# Editing an antibody against a flavin reductase family protein

Our target is a flavin reductase family protein from Alphaproteobacteria: MAQVEIVCEPRFINSHSFRTTMSKFATGVAVLTSLHEGQRFGMTINSLTSVSLDPHQILVCLNQGSATGNAIRSSGRFAVNLLDRDQQDVARSFVGRDAKRFDCTACTTSVAGLPLVEGALAYLVCRVSDILPSGDHDIVIGDVVECWQRDGEPLVFYSGAYGSFESDALRLRACGTSA

We start from this antibody Fv, with its heavy chain (HC) and light chain (LC) each numbered sequentially: VH: EVQLVESGGGLVQPGGSLRLSCAASGFIFIDYYMNWVRQAPGKGLEWVGEIGTKPNGYTTHYAESVKGRFTISRDDSKNSLYLQMNSLKTEDTAVYYCARDEPDNNLWYIPDYGMNPWGQGTTVTVSS VL: DIVMTQTPLSLSVTPGQPASISCKSSQSVQSDSGKNLLNWVLQKPGQSPQRLIYEVSNRSSGVPDRFSGSGSGTDFTLKISRVEAEDVGVYYCMQSLNGLTFGQGTKLEIK

Modelled complex:
Amino acid sequence: MAQVEIVCEPRFINSHSFRTTMSKFATGVAVLTSLHEGQRFGMTINSLTSVSLDPHQILVCLNQGSATGNAIRSSGRFAVNLLDRDQQDVARSFVGRDAKRFDCTACTTSVAGLPLVEGALAYLVCRVSDILPSGDHDIVIGDVVECWQRDGEPLVFYSGAYGSFESDALRLRACGTSA
Amino acid sequence: EVQLVESGGGLVQPGGSLRLSCAASGFIFIDYYMNWVRQAPGKGLEWVGEIGTKPNGYTTHYAESVKGRFTISRDDSKNSLYLQMNSLKTEDTAVYYCARDEPDNNLWYIPDYGMNPWGQGTTVTVSS
Amino acid sequence: DIVMTQTPLSLSVTPGQPASISCKSSQSVQSDSGKNLLNWVLQKPGQSPQRLIYEVSNRSSGVPDRFSGSGSGTDFTLKISRVEAEDVGVYYCMQSLNGLTFGQGTKLEIK
Repeated sequence: MAQVEIVCEPRFINSHSFRTTMSKFATGVAVLTSLHEGQRFGMTINSLTSVSLDPHQILVCLNQGSATGNAIRSSGRFAVNLLDRDQQDVARSFVGRDAKRFDCTACTTSVAGLPLVEGALAYLVCRVSDILPSGDHDIVIGDVVECWQRDGEPLVFYSGAYGSFESDALRLRACGTSA
Repeated sequence: EVQLVESGGGLVQPGGSLRLSCAASGFIFIDYYMNWVRQAPGKGLEWVGEIGTKPNGYTTHYAESVKGRFTISRDDSKNSLYLQMNSLKTEDTAVYYCARDEPDNNLWYIPDYGMNPWGQGTTVTVSS
Repeated sequence: DIVMTQTPLSLSVTPGQPASISCKSSQSVQSDSGKNLLNWVLQKPGQSPQRLIYEVSNRSSGVPDRFSGSGSGTDFTLKISRVEAEDVGVYYCMQSLNGLTFGQGTKLEIK
């Protein structure tokens, strides 16, 4: 039997070790949208956390100085559009310079006038409750004023890659049918 | 581990053409803007041009010194970047590097793959 | 076009002493995501360029912690807390917001 070599990772904190460690926390993927002075803003995020059940609150974390973050600060409003497993290209279109964003992504409009990504698995429409600076990011706390969801499978992000969710129930049925 | 390997360099006469290739591995190539950078003998680094990703329409941009003569393309199915150089001039003599640009996104937990995002270079010599 | 201006263009440093290199951009290098896309690249003699620092202050894997980057707006600095013989080479600042534009380079030598 060939000997198995066990490699232990260092326990130092630095940019590499922090990013690598956090990459093991699987997340959904969302497009954060806002509207300010008639202009639509959007960016792909995975920094969503539920905060409170009463009032209904969530938070998102954004780099300080982002265009979407500045629009949210100025307008006091945003939406979080949870992406479906088949929306990898939507996620990519809100990333990088020359990004197409709304040019190639169909949107509907919330009651409050915010862009909502068509085909999303769910959305949360928020009024800003507070914005708290922390390090190089802002924590944006939002009161949820409208939400919607449908049946479907989420777009997942893990270790720098887009993927999908498979429940244990689905895995067990696939094994039982012998594929 | 990230690897970028340039090839296709050589000696060519002024007015000639040459096609450079860059083979990429160790990262998700389709997510990254890709660049060509060159360095003339004894000179500093000079950007040649870039190509974006599929969702961004594969948009290209070029340094003024090469516009109309050079064309960047990519083949995402082969993890490959290309530089087509036409109407070559002696001042195009340089080592050509392909370079990966980091994605500009708010997906915080992208691993730093810990590798140099530059290739080893391929030499182009334009002389009569 | 974003112009990157480095100072000094040459440094001669006694081993163990600090070094500092300044980089100014002609305009903001901040992207729509809010990141400052300012990088530091080292080219050691006879070698290809290698990335030291990205997004102003993040060291690439394997870069010693004696290297640090800082700055905001249009003004950025690379510091080496204690220069070692292996640090010899040409240091470039580079913006990656719109293409890749390089400073003129700073040649670091050991005296």

None of these antibodies has been made or tested; the structures and binding effects are all computed.

## 1. HC D101E

We begin with HC D101E, in CDR-H3, and predicted affinity is higher. HC Asp101 forms a salt bridge with target Arg97, and so does the glutamate that replaces it. Since the charge and partner are unchanged, the contacts alone don't explain the gain, though the extra methylene may let the carboxylate meet the arginine more comfortably. This variant becomes our baseline, the design we edit and compare against.

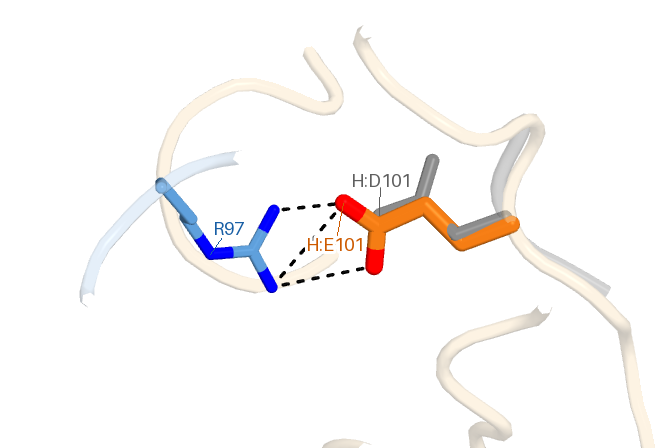
HC D101E beside target Arg97, with the old side chain in gray, the new one in orange and the target in blue. Here and below, any dashes link polar atoms that lie close in one sampled model; the discussion ignores those that don't recur across predictions.

## 2. HC D104L

Further along that loop we try HC D104L, and the modelled interface deteriorates sharply. The backbone hydrogen bond to target Gly96 survives, and leucine even adds packing against that glycine, so the contacts offer no clear cause. Perhaps a short, polar side chain better supports the loop's shape or its exposure to water. We keep the aspartate.

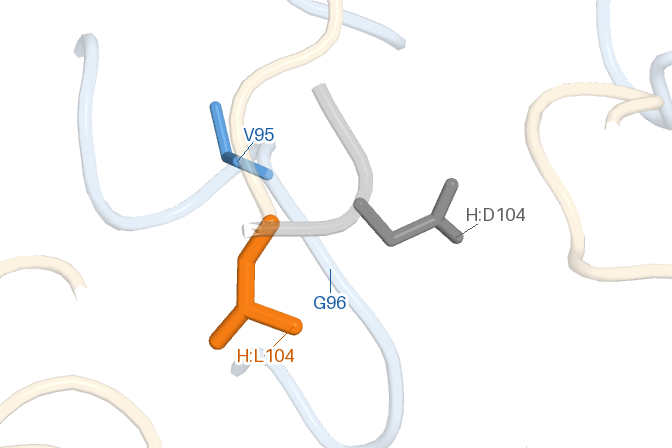
HC D104L with target Val95 and Gly96.

## 3. HC N105T

Next door, HC N105T is predicted to be helpful. The asparagine rests against target Val95, whereas threonine only grazes it. Elsewhere, HC Asn106 gains a hydrogen bond to target Asn63 and HC Tyr113 settles against target Arg19, although HC Glu50 sits near the like charge of target Asp98. The benefit may therefore be indirect, with the branched threonine adjusting how the loop lies. We carry this edit forward.

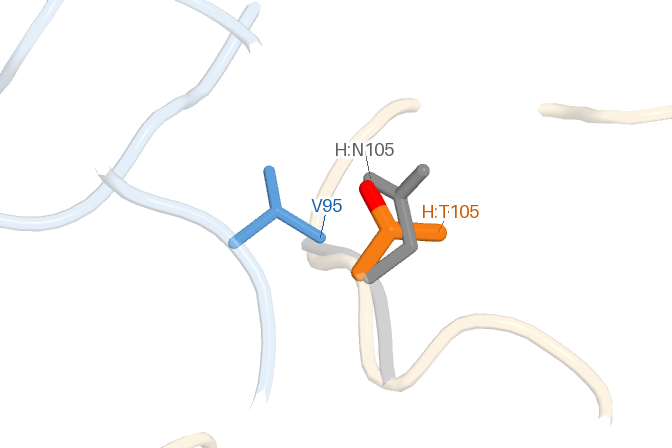
HC N105T with target Val95.

## 4. LC G34D

Turning to CDR-L1, we try LC G34D, and predicted affinity is much lower. The glycine skims the target from Asn63 to Ser66. Aspartate presses against target Gly65 and Ser66, while nearby LC Asp32 loses its backbone hydrogen bond and packing with target Ala67. HC Tyr113 also leaves target Arg19. A plausible reading is that a side chain here pushes the loop out of position. The baseline stands.

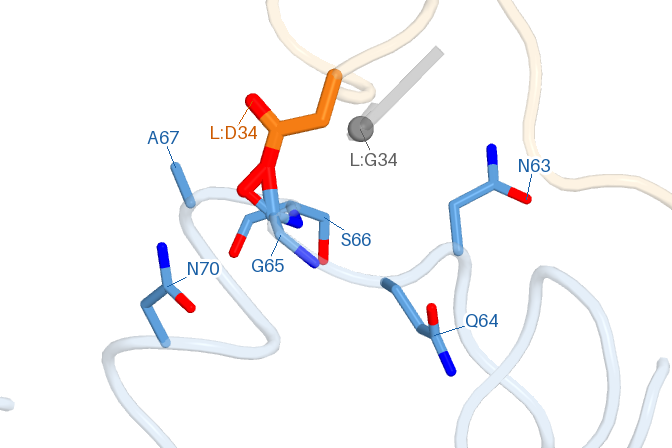
LC G34D with target Asn63 through Ala67, and Asn70.

## 5. HC G114D

Back in CDR-H3, HC G114D is predicted to be harmless, with no clear benefit. Glycine has no lasting contact with the target, while aspartate hydrogen-bonds to target His16 and lies against both His16 and Arg19. HC Pro111 also picks up target Thr20. However, HC Asn106 loses its hydrogen bond to target Asn63, and LC Asn58 lets go of target Ser15. The gains and losses seem to cancel, and the baseline is unchanged.

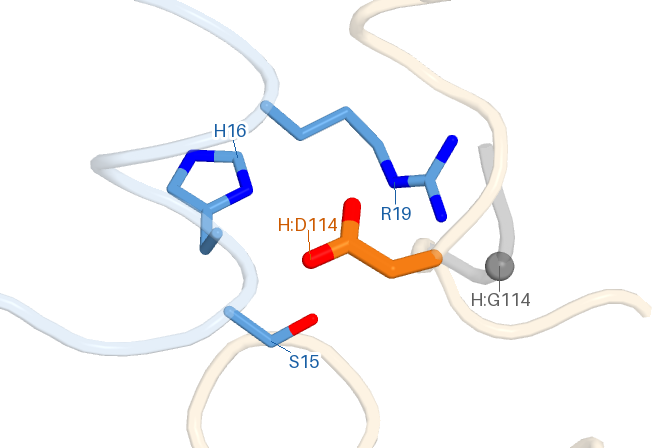
HC G114D with target Ser15, His16 and Arg19.

## 6. HC W108K, HC G114D and LC N98K

Now we combine HC W108K, HC G114D and LC N98K, and the modelled interface improves. HC Trp108 lies against target Ser47, Cys61 and His137. Lysine gives up Ser47 and Cys61 but stays against His137 and adds a hydrogen bond to it, while its backbone still bonds to target Asn46.

HC Asp114 again engages target His16, with similar trades elsewhere. LC Lys98, like the asparagine before it, only brushes target Arg97. It is tempting to credit HC Lys108, but neither lysine edit is tried alone, so the gain belongs to the combination. All three edits enter the baseline.

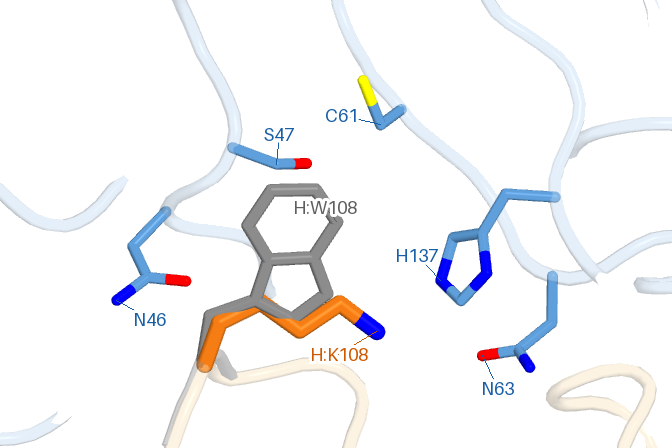
HC W108K with target Asn46, Ser47, Cys61, Asn63 and His137.

## 7. HC N106T

HC N106T, also in CDR-H3, is predicted to be harmful. Both residues sit against target Met43, and threonine adds a hydrogen bond to the backbone of target Thr44. Notice that an added hydrogen bond need not mean a better design; these contacts leave the decline unexplained. We retain the asparagine.

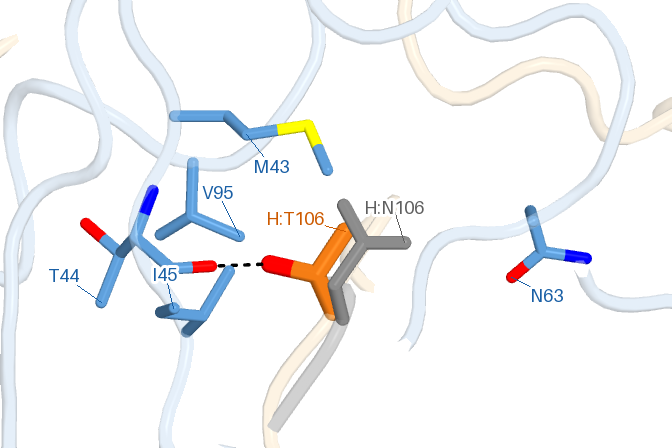
HC N106T with target Met43, Thr44, Ile45, Asn63 and Val95.

## 8. HC K108Q

With HC K108Q, predicted affinity is about the same. Glutamine preserves the hydrogen bonds to target Asn46 and His137, although packing against His137 drops away, as does the backbone bond between HC Asp104 and target Gly96. This suggests that a positive charge is dispensable here if the side chain still reaches the histidine. Lysine stays in the baseline.

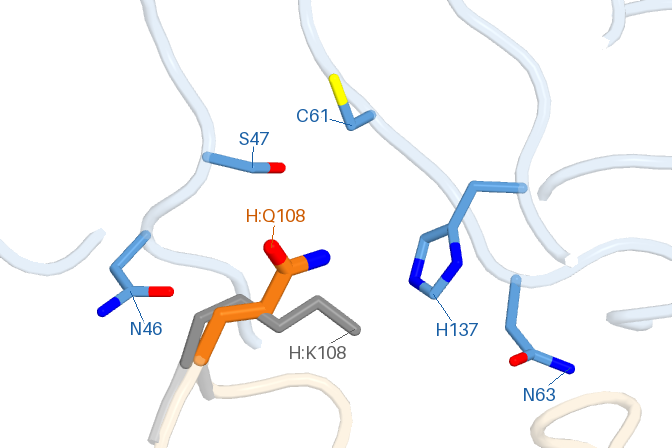
HC K108Q with target Asn46, Ser47, Cys61, Asn63 and His137.

## 9. HC K108G

At the same position, HC K108G is predicted to be very harmful. The backbone still bonds to target Asn46, but the hold on His137 is gone. Neighbouring HC Tyr109 shifts from target Phe18 and Arg19 toward Phe25, Thr27 and Asn46, and HC Pro111 loses target Thr20. Glycine probably both removes a useful contact and loosens the loop. We stay with lysine.

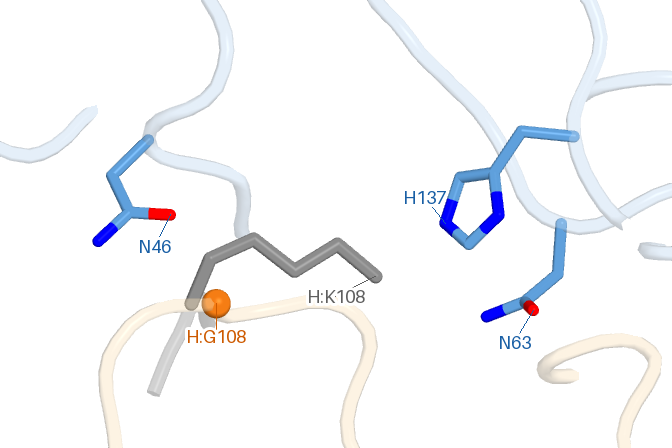
HC K108G with target Asn46, Asn63 and His137.

## 10. HC D114L

When we try HC D114L, predicted affinity is lower. Aspartate touches and hydrogen-bonds to target His16, whereas leucine finds no stable partner. The rest of CDR-H3 gains some contacts but loses packing at target Arg19, Thr20 and Gly160. Remember that glycine and aspartate fare alike in variant 5, so the cost may come from accommodating a bulky, nonpolar group as well as from the missing bond. Aspartate remains.

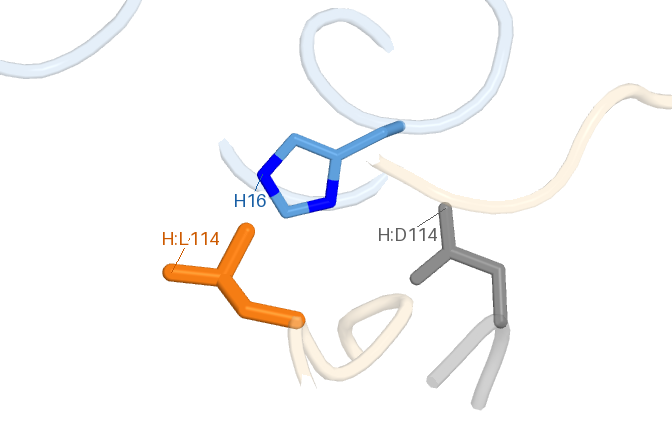
HC D114L with target His16, the old binder laid onto the new pose.

## 11. LC G34M

We return to CDR-L1 for LC G34M, and the modelled interface deteriorates markedly. Where glycine makes only glancing contact, methionine leans on target Asn63, Gly65 and Ser66. Despite some gains elsewhere, HC Asp114 loses its hydrogen bond to target His16, HC Ile110 leaves target Gly160, and HC Tyr113 leaves target Arg19. With both an acidic and a nonpolar replacement faring badly, the likely issue is space, or a backbone shape that favors glycine. We keep LC Gly34.

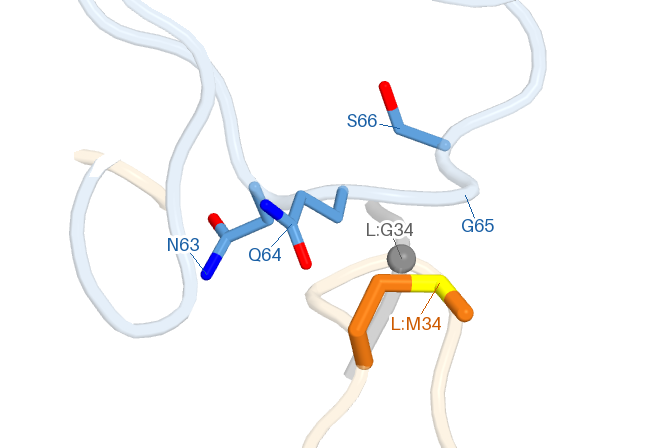
LC G34M with target Asn63 through Ser66.

## 12. LC D32F

In the same loop, LC D32F leaves predicted affinity essentially unchanged. Phenylalanine keeps the aspartate's backbone hydrogen bond and packing with target Ala67, and also lies against target Arg101. Such different side chains may be interchangeable because the main chain supplies the important interaction. The edit is not carried forward.

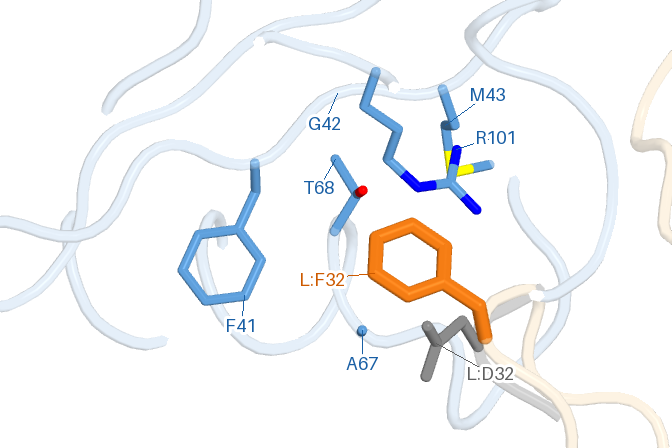
LC D32F with target Phe41 through Met43, Ala67, Thr68 and Arg101.

## 13. HC Y33E

Over in CDR-H1, HC Y33E is predicted to be harmless, though no better than the baseline. Tyrosine rests on target Arg97 and hydrogen-bonds to its backbone. Glutamate exchanges these contacts for a salt bridge to that arginine, but brings its negative charge close to target Asp98. The backbone of LC Ser96 also gains a bond to target Arg97. The new attractions plausibly just offset the repulsion and lost contacts. Tyrosine stays.

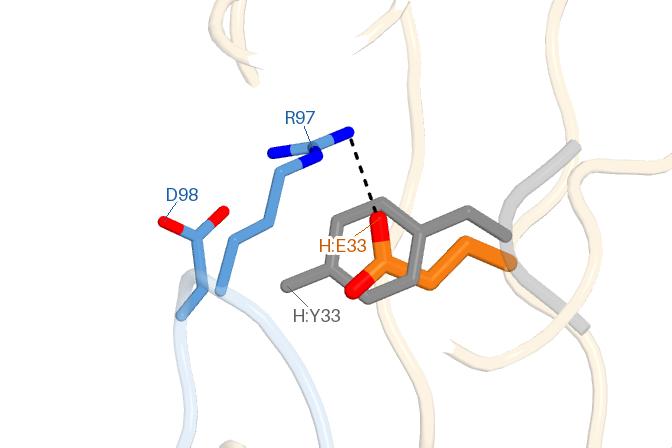
HC Y33E with target Arg97 and Asp98.

## 14. HC L107V, HC K108V and LC S33G

Here we combine HC L107V, HC K108V and LC S33G, and the modelled interface deteriorates. HC Leu107 nestles among target Thr44, Ile45, Asn46, Phe157 and Tyr162; the shorter valine no longer reaches Asn46 or Tyr162. HC Val108 keeps the backbone bond to target Asn46 but loses His137. LC position 33 hardly meets the target either way. The shortened CDR-H3 side chains are the likely cause, despite new contacts at target Val95 and Asn63, but we cannot separate the edits. We keep none of them.

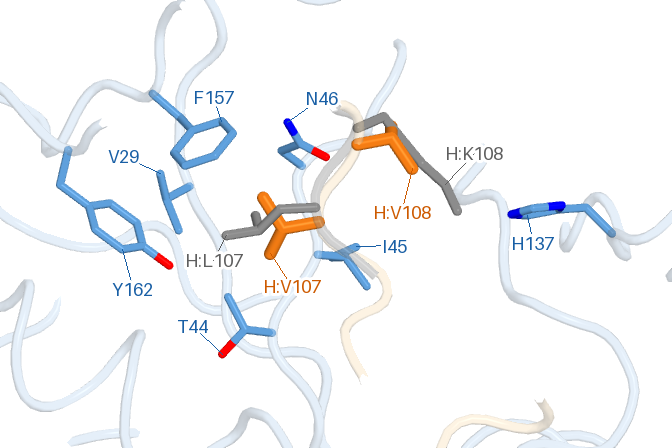
HC L107V and HC K108V with target Val29, Thr44 through Asn46, His137, Phe157 and Tyr162.

## What this target wants from a binder

The best design overall is variant 6, whose predicted affinity is much higher than that of the start. It carries HC D101E, N105T, W108K and G114D, together with LC N98K.

Here is its sequence: VH: EVQLVESGGGLVQPGGSLRLSCAASGFIFIDYYMNWVRQAPGKGLEWVGEIGTKPNGYTTHYAESVKGRFTISRDDSKNSLYLQMNSLKTEDTAVYYCAREEPDTNLKYIPDYDMNPWGQGTTVTVSS VL: DIVMTQTPLSLSVTPGQPASISCKSSQSVQSDSGKNLLNWVLQKPGQSPQRLIYEVSNRSSGVPDRFSGSGSGTDFTLKISRVEAEDVGVYYCMQSLKGLTFGQGTKLEIK

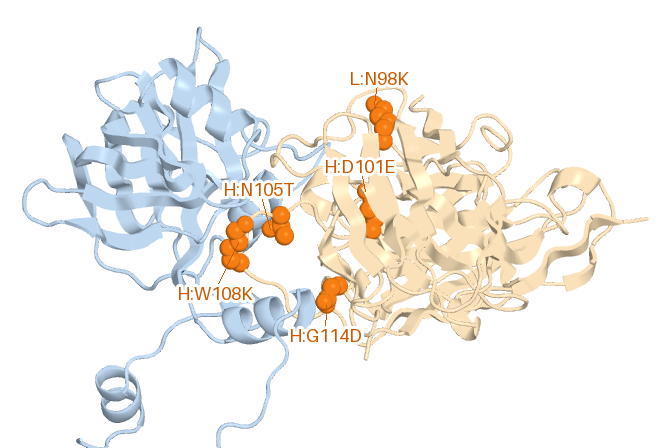
The whole final complex, with the target in pale blue, the binder in pale orange and the side chains that differ from the start as orange spheres.

In this confidently modelled interface, CDR-H3 does most of the work. The predictions favor glutamate at HC 101, which joins HC Glu50 and Tyr33 around target Arg97, and threonine at HC 105. At HC 108 they favor a side chain that reaches target His137, with lysine and glutamine about equal. HC Leu107 supplies broad nonpolar packing, though the case for its size rests on a combined variant. HC Tyr109, Pro111, Tyr113 and Asp114 line the target helix from His16 to Ser23, while HC Asp31 pairs with target Arg92.

On the light chain, the predictions favor glycine at LC 34 and accept either aspartate or phenylalanine at LC 32, where the backbone bonds to target Ala67.

They argue most strongly against added bulk at LC 34, glycine at HC 108 and leucine in place of HC Asp104, and more moderately against threonine at HC 106 and leucine at HC 114. Several of those edits add contacts locally, so judge each new contact by how the whole modelled interface responds.